# Fitting a nanobody to the helices of a putative pterin dehydratase

The site is a largely helical surface where leucines and isoleucines lie among charged and polar side chains. A binder must cover the greasy patches without leaving polar groups stranded away from water. The target is a putative pterin-4-alpha-carbinolamine dehydratase from Pseudomonadota, possibly a single domain of it. All structures and binding effects here are computed, not measured.

Target sequence: MGVEDVAAHLALLPEWKAVDDARRIERRFQFPNFATALAFVDRVGVIAENEGHHPDIRFGWGYAEFSLQTHKIGGLHENDFILATKIDALAHSG

Starting nanobody: QVQLVETGGGSVQAGDSLTLSCAASERISSLNVMGWYRQVPGKEREPVAALFIKAGVTNYADSVEGRFTISRDNAKNTMYLRMSSLKPEDTAVYYCAALDLRDLPNSPDYWGQGTQVTVSS

Co-folded model of the target and the binder:
Amino acid sequence: MGVEDVAAHLALLPEWKAVDDARRIERRFQFPNFATALAFVDRVGVIAENEGHHPDIRFGWGYAEFSLQTHKIGGLHENDFILATKIDALAHSG
Amino acid sequence: QVQLVETGGGSVQAGDSLTLSCAASERISSLNVMGWYRQVPGKEREPVAALFIKAGVTNYADSVEGRFTISRDNAKNTMYLRMSSLKPEDTAVYYCAALDLRDLPNSPDYWGQGTQVTVSS
């Protein structure tokens, strides 16, 4: 999708940022420890498997980072923003 | 299993106001996200506004910020989009959408059938 379309979707997800010339979106989450970061990553993984759409994930003690893109098109698709919305919703549910 | 029904669309002139309603078949307080999208024929649908229910957070597309307001009435199980200062560019079919994470790993998206908004100059 084009740069204007990416900007329109990101307006609804203000804590995510476009990177790599708007080919990916990323967000970093903070947690008290490793166990809580791992648990969040696991819950995101369950959603991703069910959707058939998967983030790149980096996490460690106190943090988790998610990077979303659609490899087939070398950029962003509506499904990347749907998954980002689900990740944000999961974070808000505690 | 959540049904969404939009109402309130119609034809208005530039500068007018219009309020869309989205009635939900289940309690809105049980959902995770509700929002509005719009689609012009021949284009991809685009996001308009989102309400993160648990956080009480609202976010808007830049093109409607300051003109549109998303709100809800839990007693009526209805979400609203109040649209003011309408422009011809706001002409589209408007869809209500909802996200429910209660049944993980199943995380279904729900969509209404859409309601037409036409803004004449």

Numbering runs sequentially along each chain, without an antibody scheme. Substitutions are always in the binder, and the residues they contact belong to the target.

## 1. F52Y, S107A, D109Y

Phe52 in CDR2 lies against target Thr85, Asp88, Ala89 and His92. In CDR3, Ser107 hydrogen-bonds to Glu51 and Lys86, and Asp109 forms a salt bridge with Lys86. With these substitutions, predicted binding goes up, and this variant becomes the current lead.

Tyr52 keeps the same partners. Ala107 packs against Ile47 and Lys86, retaining a backbone hydrogen bond to the lysine, while Tyr109 only grazes the target. Binder Asn106 gains a hydrogen bond to Asn50. Nonpolar packing may offset the lost polar bonds, though no substitution is isolated.

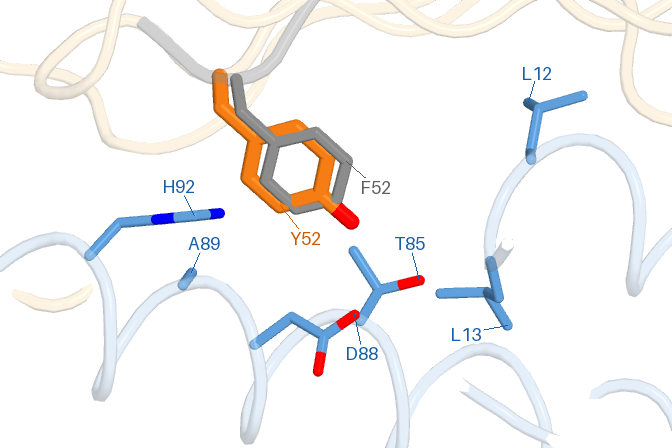
F52Y near Thr85, Asp88, Ala89 and His92, with the old side chain gray, the new one orange and target residues blue. These views use one predicted model apiece and draw its polar contacts as dashes; some don't hold up in repeat predictions, and the text doesn't count them.

## 2. L101Q, L104Y, A107H

In CDR3, Leu101 covers target Ala89 and Leu90, Leu104 touches Ile47, and Ala107 meets Ile47 and Lys86. These substitutions are predicted to be strongly detrimental to binding.

No reliable pose emerges. Larger or more polar groups may suit this hydrophobic patch poorly.

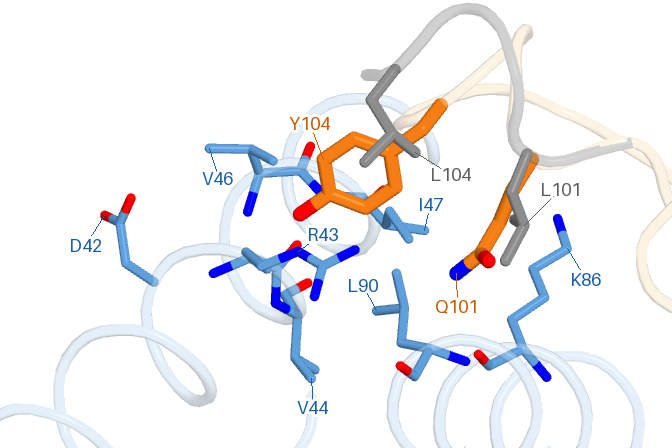
Overlay of L101Q and L104Y near Val46, Ile47, Lys86 and Leu90.

## 3. Y52D, K54L, P105L

Tyr52 spans target Thr85 to His92, Lys54 in CDR2 brushes His92 and Ser93, and Pro105 in CDR3 contacts Val46 and Asn50. Following these substitutions, the modelled complex shows greatly impaired binding.

Asp52 makes only a hydrogen bond to His92, Leu54 touches Ser93, and Leu105 keeps just a backbone bond to Asn50. Binder Asn59 and Asn106 lose hydrogen bonds. Removing both rings probably sacrifices too much packing.

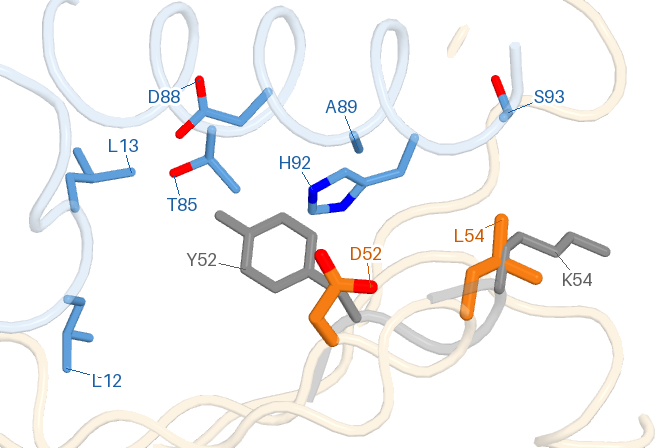
Y52D and K54L near Asp88, His92 and Ser93.

## 4. A50V, L99F, N106D

Ala50 in CDR2 touches target Leu12, Leu99 in CDR3 rests on Thr85 and Lys86, and Asn106 bonds to Asn50. The predicted affinity of this variant trails that of the current lead.

Val50 still meets Leu12, Phe99 contacts Lys86 and Ala89, and Asp106 scarcely reaches Asn50. Binder Leu101 loses Ala89 and Pro105 loses its packing, perhaps because the phenyl ring displaces the loop.

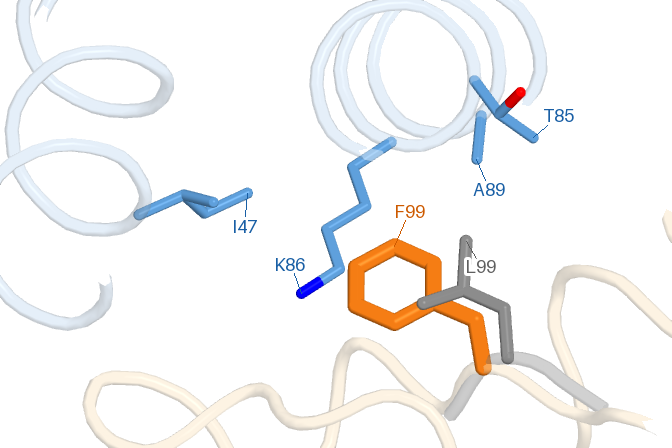
L99F among Ile47, Thr85, Lys86 and Ala89.

## 5. A50L, L101F, A107Q

Ala50 meets target Leu12, Leu101 covers Ala89 and Leu90, and Ala107 sits against Ile47 and Lys86. If these substitutions are made, predicted binding falls sharply.

The model finds no dependable placement. The added bulk in CDR3 may crowd the facing helices.

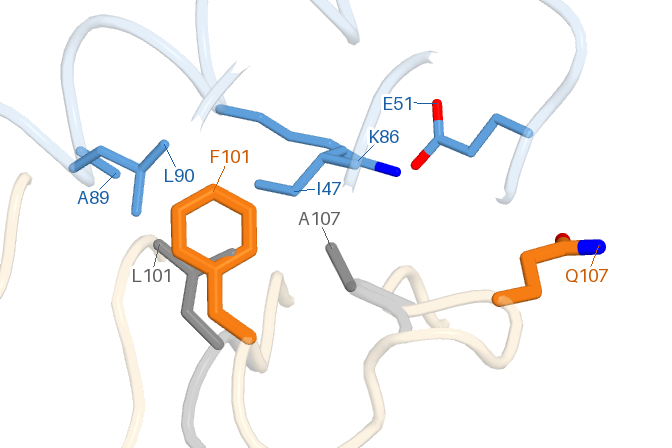
Overlay of L101F and A107Q near Ile47, Lys86 and Leu90.

## 6. L31F, A50L, N106H

Leu31 in CDR1 has no stable target contact, Ala50 touches Leu12, and Asn106 bonds to Asn50. These substitutions are predicted to benefit binding, and all three pass into the current lead.

Leu50 packs against Leu12, His106 only skims Asn50, and Phe31 makes no lasting contact. Fuller coverage of Leu12 is plausible, but the contacts do not establish the cause. Leu50 is evidently tolerated, which points to the CDR3 substitutions as the problem in variant 5.

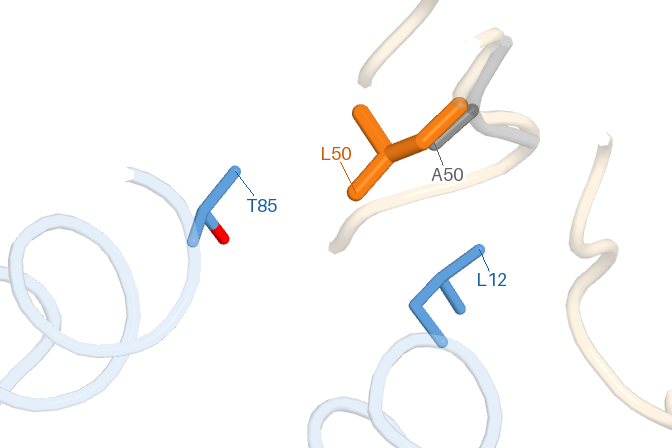
A50L beside Leu12 and Thr85.

## 7. L50I, Y52D, V57I

In CDR2, Leu50 contacts target Leu12, Tyr52 lies along Thr85 to His92, and Val57 grazes His92. After these substitutions, the complex is predicted to bind far more weakly.

Its pose is uncertain. Y52D, shared with variant 3, is a suspect because it replaces a broad ring with a carboxylate near target Asp88.

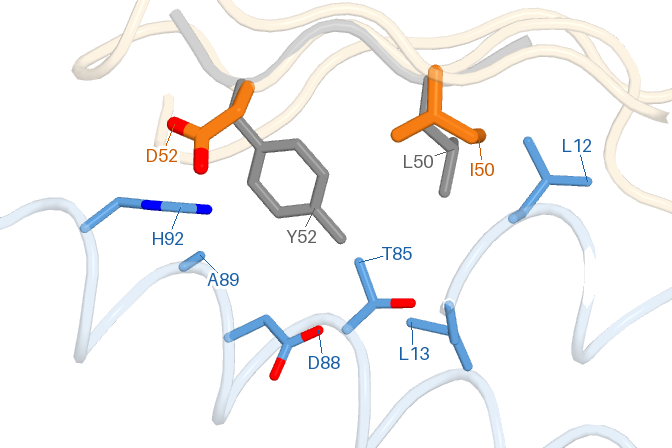
Overlay of Y52D and L50I near Leu12, Asp88 and His92.

## 8. L99E, L101Q, Y109L

Leu99 rests on target Lys86, Leu101 on Ala89 and Leu90, and Tyr109 on Ile82. The computed affinity falls far short of the current lead's.

The binder adopts another pose, with Glu99 hydrogen-bonded to His9 and near the like charge of Glu78. Gln101 and Leu109 find no consistent partners. Losing the hydrophobic leucines may release CDR3 from its site.

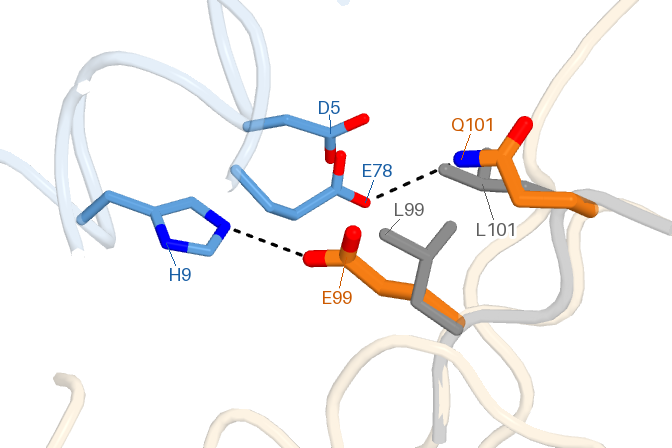
Overlay of L99E and L101Q near Asp5, His9 and Glu78.

## 9. N32T, L50Y, A55T

Asn32 in CDR1 hydrogen-bonds to target Ser93, Leu50 touches Leu12, and Ala55 in CDR2 touches His92. With these substitutions, predicted binding drops steeply.

Thr32 moves to Ala89 and Thr55 loses contact. Tyr50 keeps Leu12 and bonds to Thr85, but binder Val33 and Tyr52 both lose Thr85. The large ring may buy its hydrogen bond at its neighbors' expense.

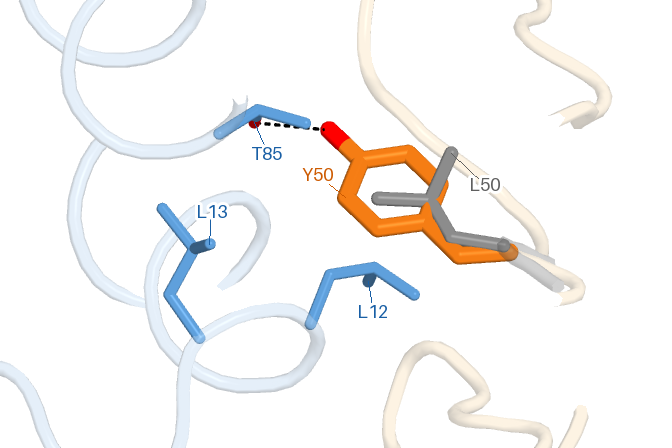
L50Y near Leu12, Leu13 and Thr85.

## 10. L99V, L101I, L104S

These leucines contact target Lys86, the Ala89–Leu90 pair and Ile47, respectively. Replacing them is predicted to be highly unfavorable for binding.

Val99 and Ile101 keep their partners, but Ser104 leaves Ile47. Binder Asn32, Tyr52 and Pro105 also lose contacts. Serine probably covers the isoleucine poorly, though the two beta-branched residues could also distort the loop.

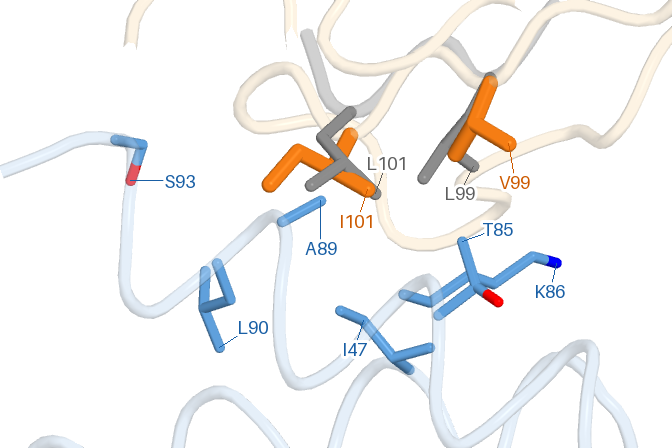
L101I and L99V near Lys86, Ala89 and Leu90.

## 11. L50T, L101Q, P105L

Leu50 meets target Leu12, Leu101 covers Ala89 and Leu90, and Pro105 lies on Val46 and Asn50. Following these substitutions, the modelled complex shows severely impaired binding.

No trustworthy pose is found. Two hydrophobic contacts turn polar, and removing proline may loosen CDR3.

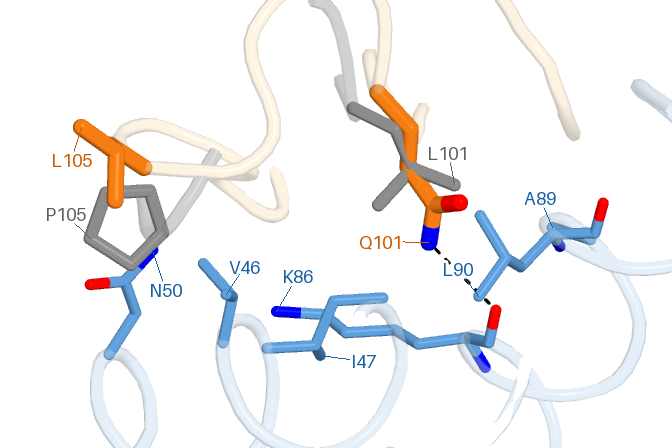
P105L and L101Q near Val46, Asn50, Ala89 and Leu90.

## 12. N32V, Y52N, P105M

Asn32 bonds to target Ser93, Tyr52 spans Thr85 to His92, and Pro105 contacts Val46 and Asn50. The expected affinity lies far below that of the current lead.

The placement is unresolved. Valine lacks a hydrogen-bonding side chain, and losing both rings may compound the cost.

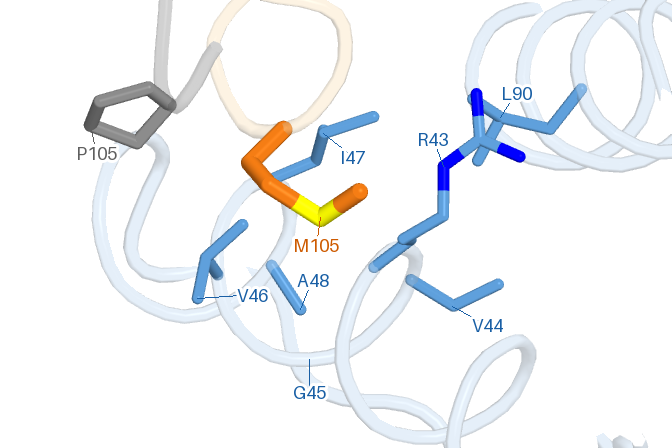
Overlay of P105M near Arg43, Val46 and Ile47.

## 13. N59I, L99A, P105M

Asn59 in CDR2 bonds to the backbone of target Leu12 and packs against Leu12 and Pro14. Leu99 touches Lys86, and Pro105 touches Val46 and Asn50. If these substitutions are made, predicted binding goes down greatly.

Ile59 now lies on Ile82, Thr85 and Lys86, while Ala99 and Met105 disengage and binder Ala107 loses its packing. Losing anchors in both loops apparently lets the binder shift.

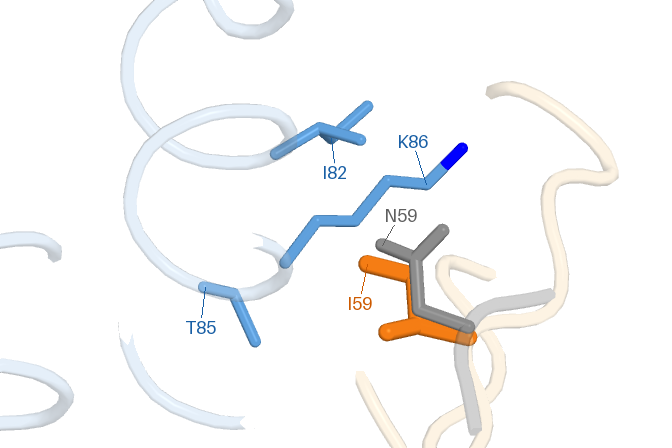
Overlay of N59I near Ile82, Thr85 and Lys86.

## 14. N32T, Y52L, L101N

Asn32 bonds to target Ser93, while Tyr52 and Leu101 share Ala89 and reach His92 and Leu90, respectively. These substitutions are predicted to harm binding severely.

No convincing pose results. Leucine may not reproduce the flat ring at 52, and Asn101 would face a nonpolar patch.

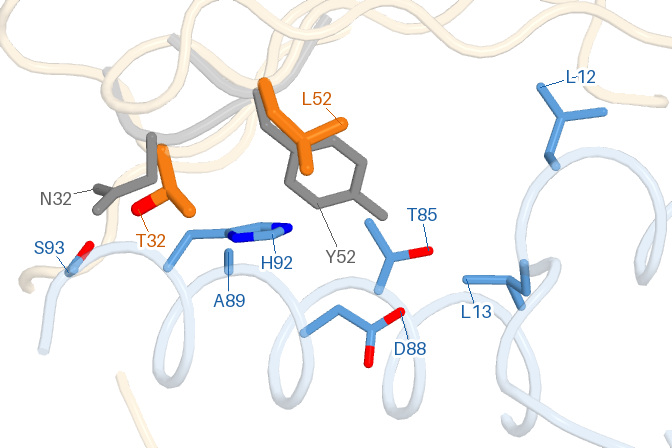
Overlay of Y52L and N32T near Ala89, His92 and Ser93.

## 15. N32D, Y52I, H106N

Asn32 bonds to target Ser93, Tyr52 covers Thr85 to His92, and His106 skims Asn50. After these substitutions, the complex shows much weaker computed binding.

The binder relocates, with Asp32 on Ala7, Ile52 on Ala8 and Asn106 brushing Ala18 and Val19. Asn106 was present in an earlier lead, so the other two substitutions are likelier causes.

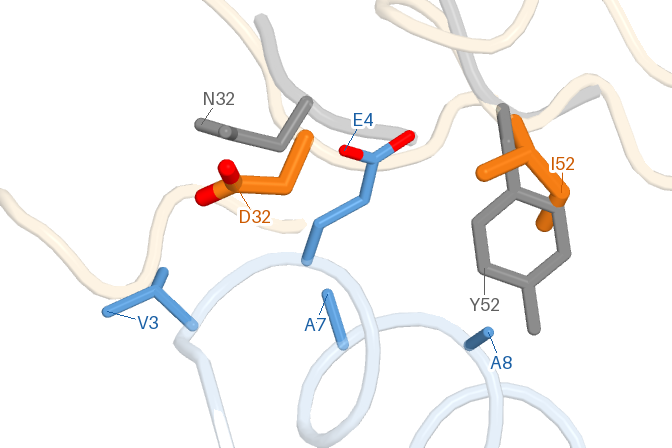
Overlay of Y52I and N32D near Ala7 and Ala8.

## 16. L50A, H106N, Y109F

Leu50 contacts target Leu12, His106 grazes Asn50, and Tyr109 rests on Ile82. This variant's predicted affinity trails the current lead's.

Ala50 and Phe109 keep those partners, and Asn106 regains its hydrogen bond. However, binder Asn32 loses Ser93 and Tyr52 loses Thr85. The two reversions may undo the gain of variant 6, although the missing hydroxyl at 109 could contribute.

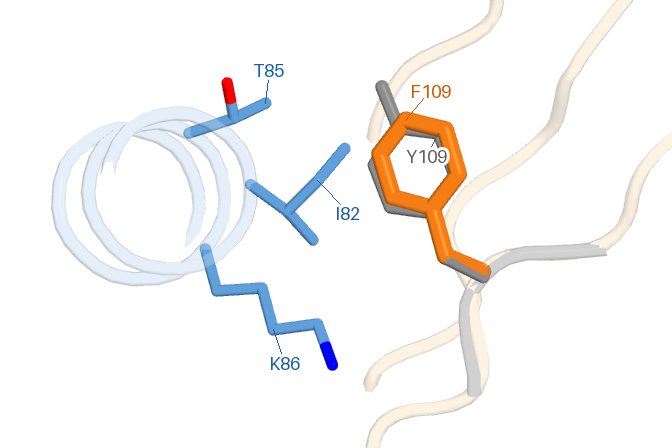
Y109F near Ile82, Thr85 and Lys86.

## What this target wants from a binder

The best design is variant 6, carrying L31F, A50L, F52Y, N106H, S107A and D109Y. Its modelled interface is confident, and its predicted binding is far better than the starting nanobody's.

Final sequence: QVQLVETGGGSVQAGDSLTLSCAASERISSFNVMGWYRQVPGKEREPVALLYIKAGVTNYADSVEGRFTISRDNAKNTMYLRMSSLKPEDTAVYYCAALDLRDLPHAPYYWGQGTQVTVSS

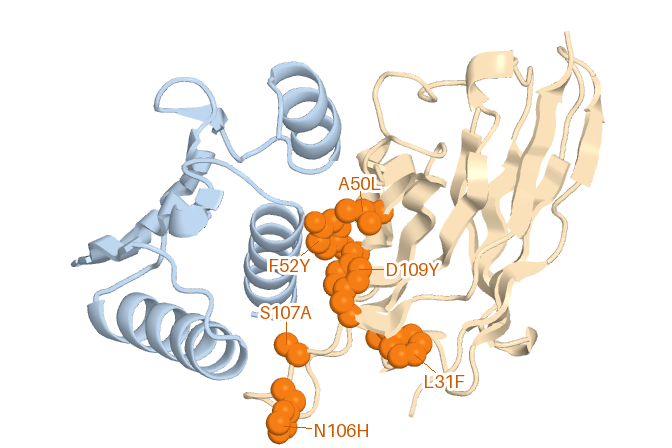
The final complex, with the target pale blue, the binder pale orange and side chains that differ from the start as orange spheres.

Because substitutions come in groups, preferences at single positions remain inferences. The predictions favor an aromatic ring at binder position 52, across target Thr85 to His92, and leucine at 50 against Leu12. In CDR3 they favor leucines at 99, 101 and 104 over Lys86, Ala89, Leu90 and Ile47, with Pro105 on Val46, a small residue at 107 and Tyr109 on Ile82.

The favored designs also keep polar anchors: binder Asn32 to Ser93, Asn59 to the Leu12 backbone and framework Arg45 to Glu78. The salt bridge to Lys86 and the side-chain hydrogen bond to Asn50 appear dispensable.

The predictions argue against nonaromatic residues at 52, polar replacements for the CDR3 leucines, extra bulk at 101 or 107, and loss of Pro105.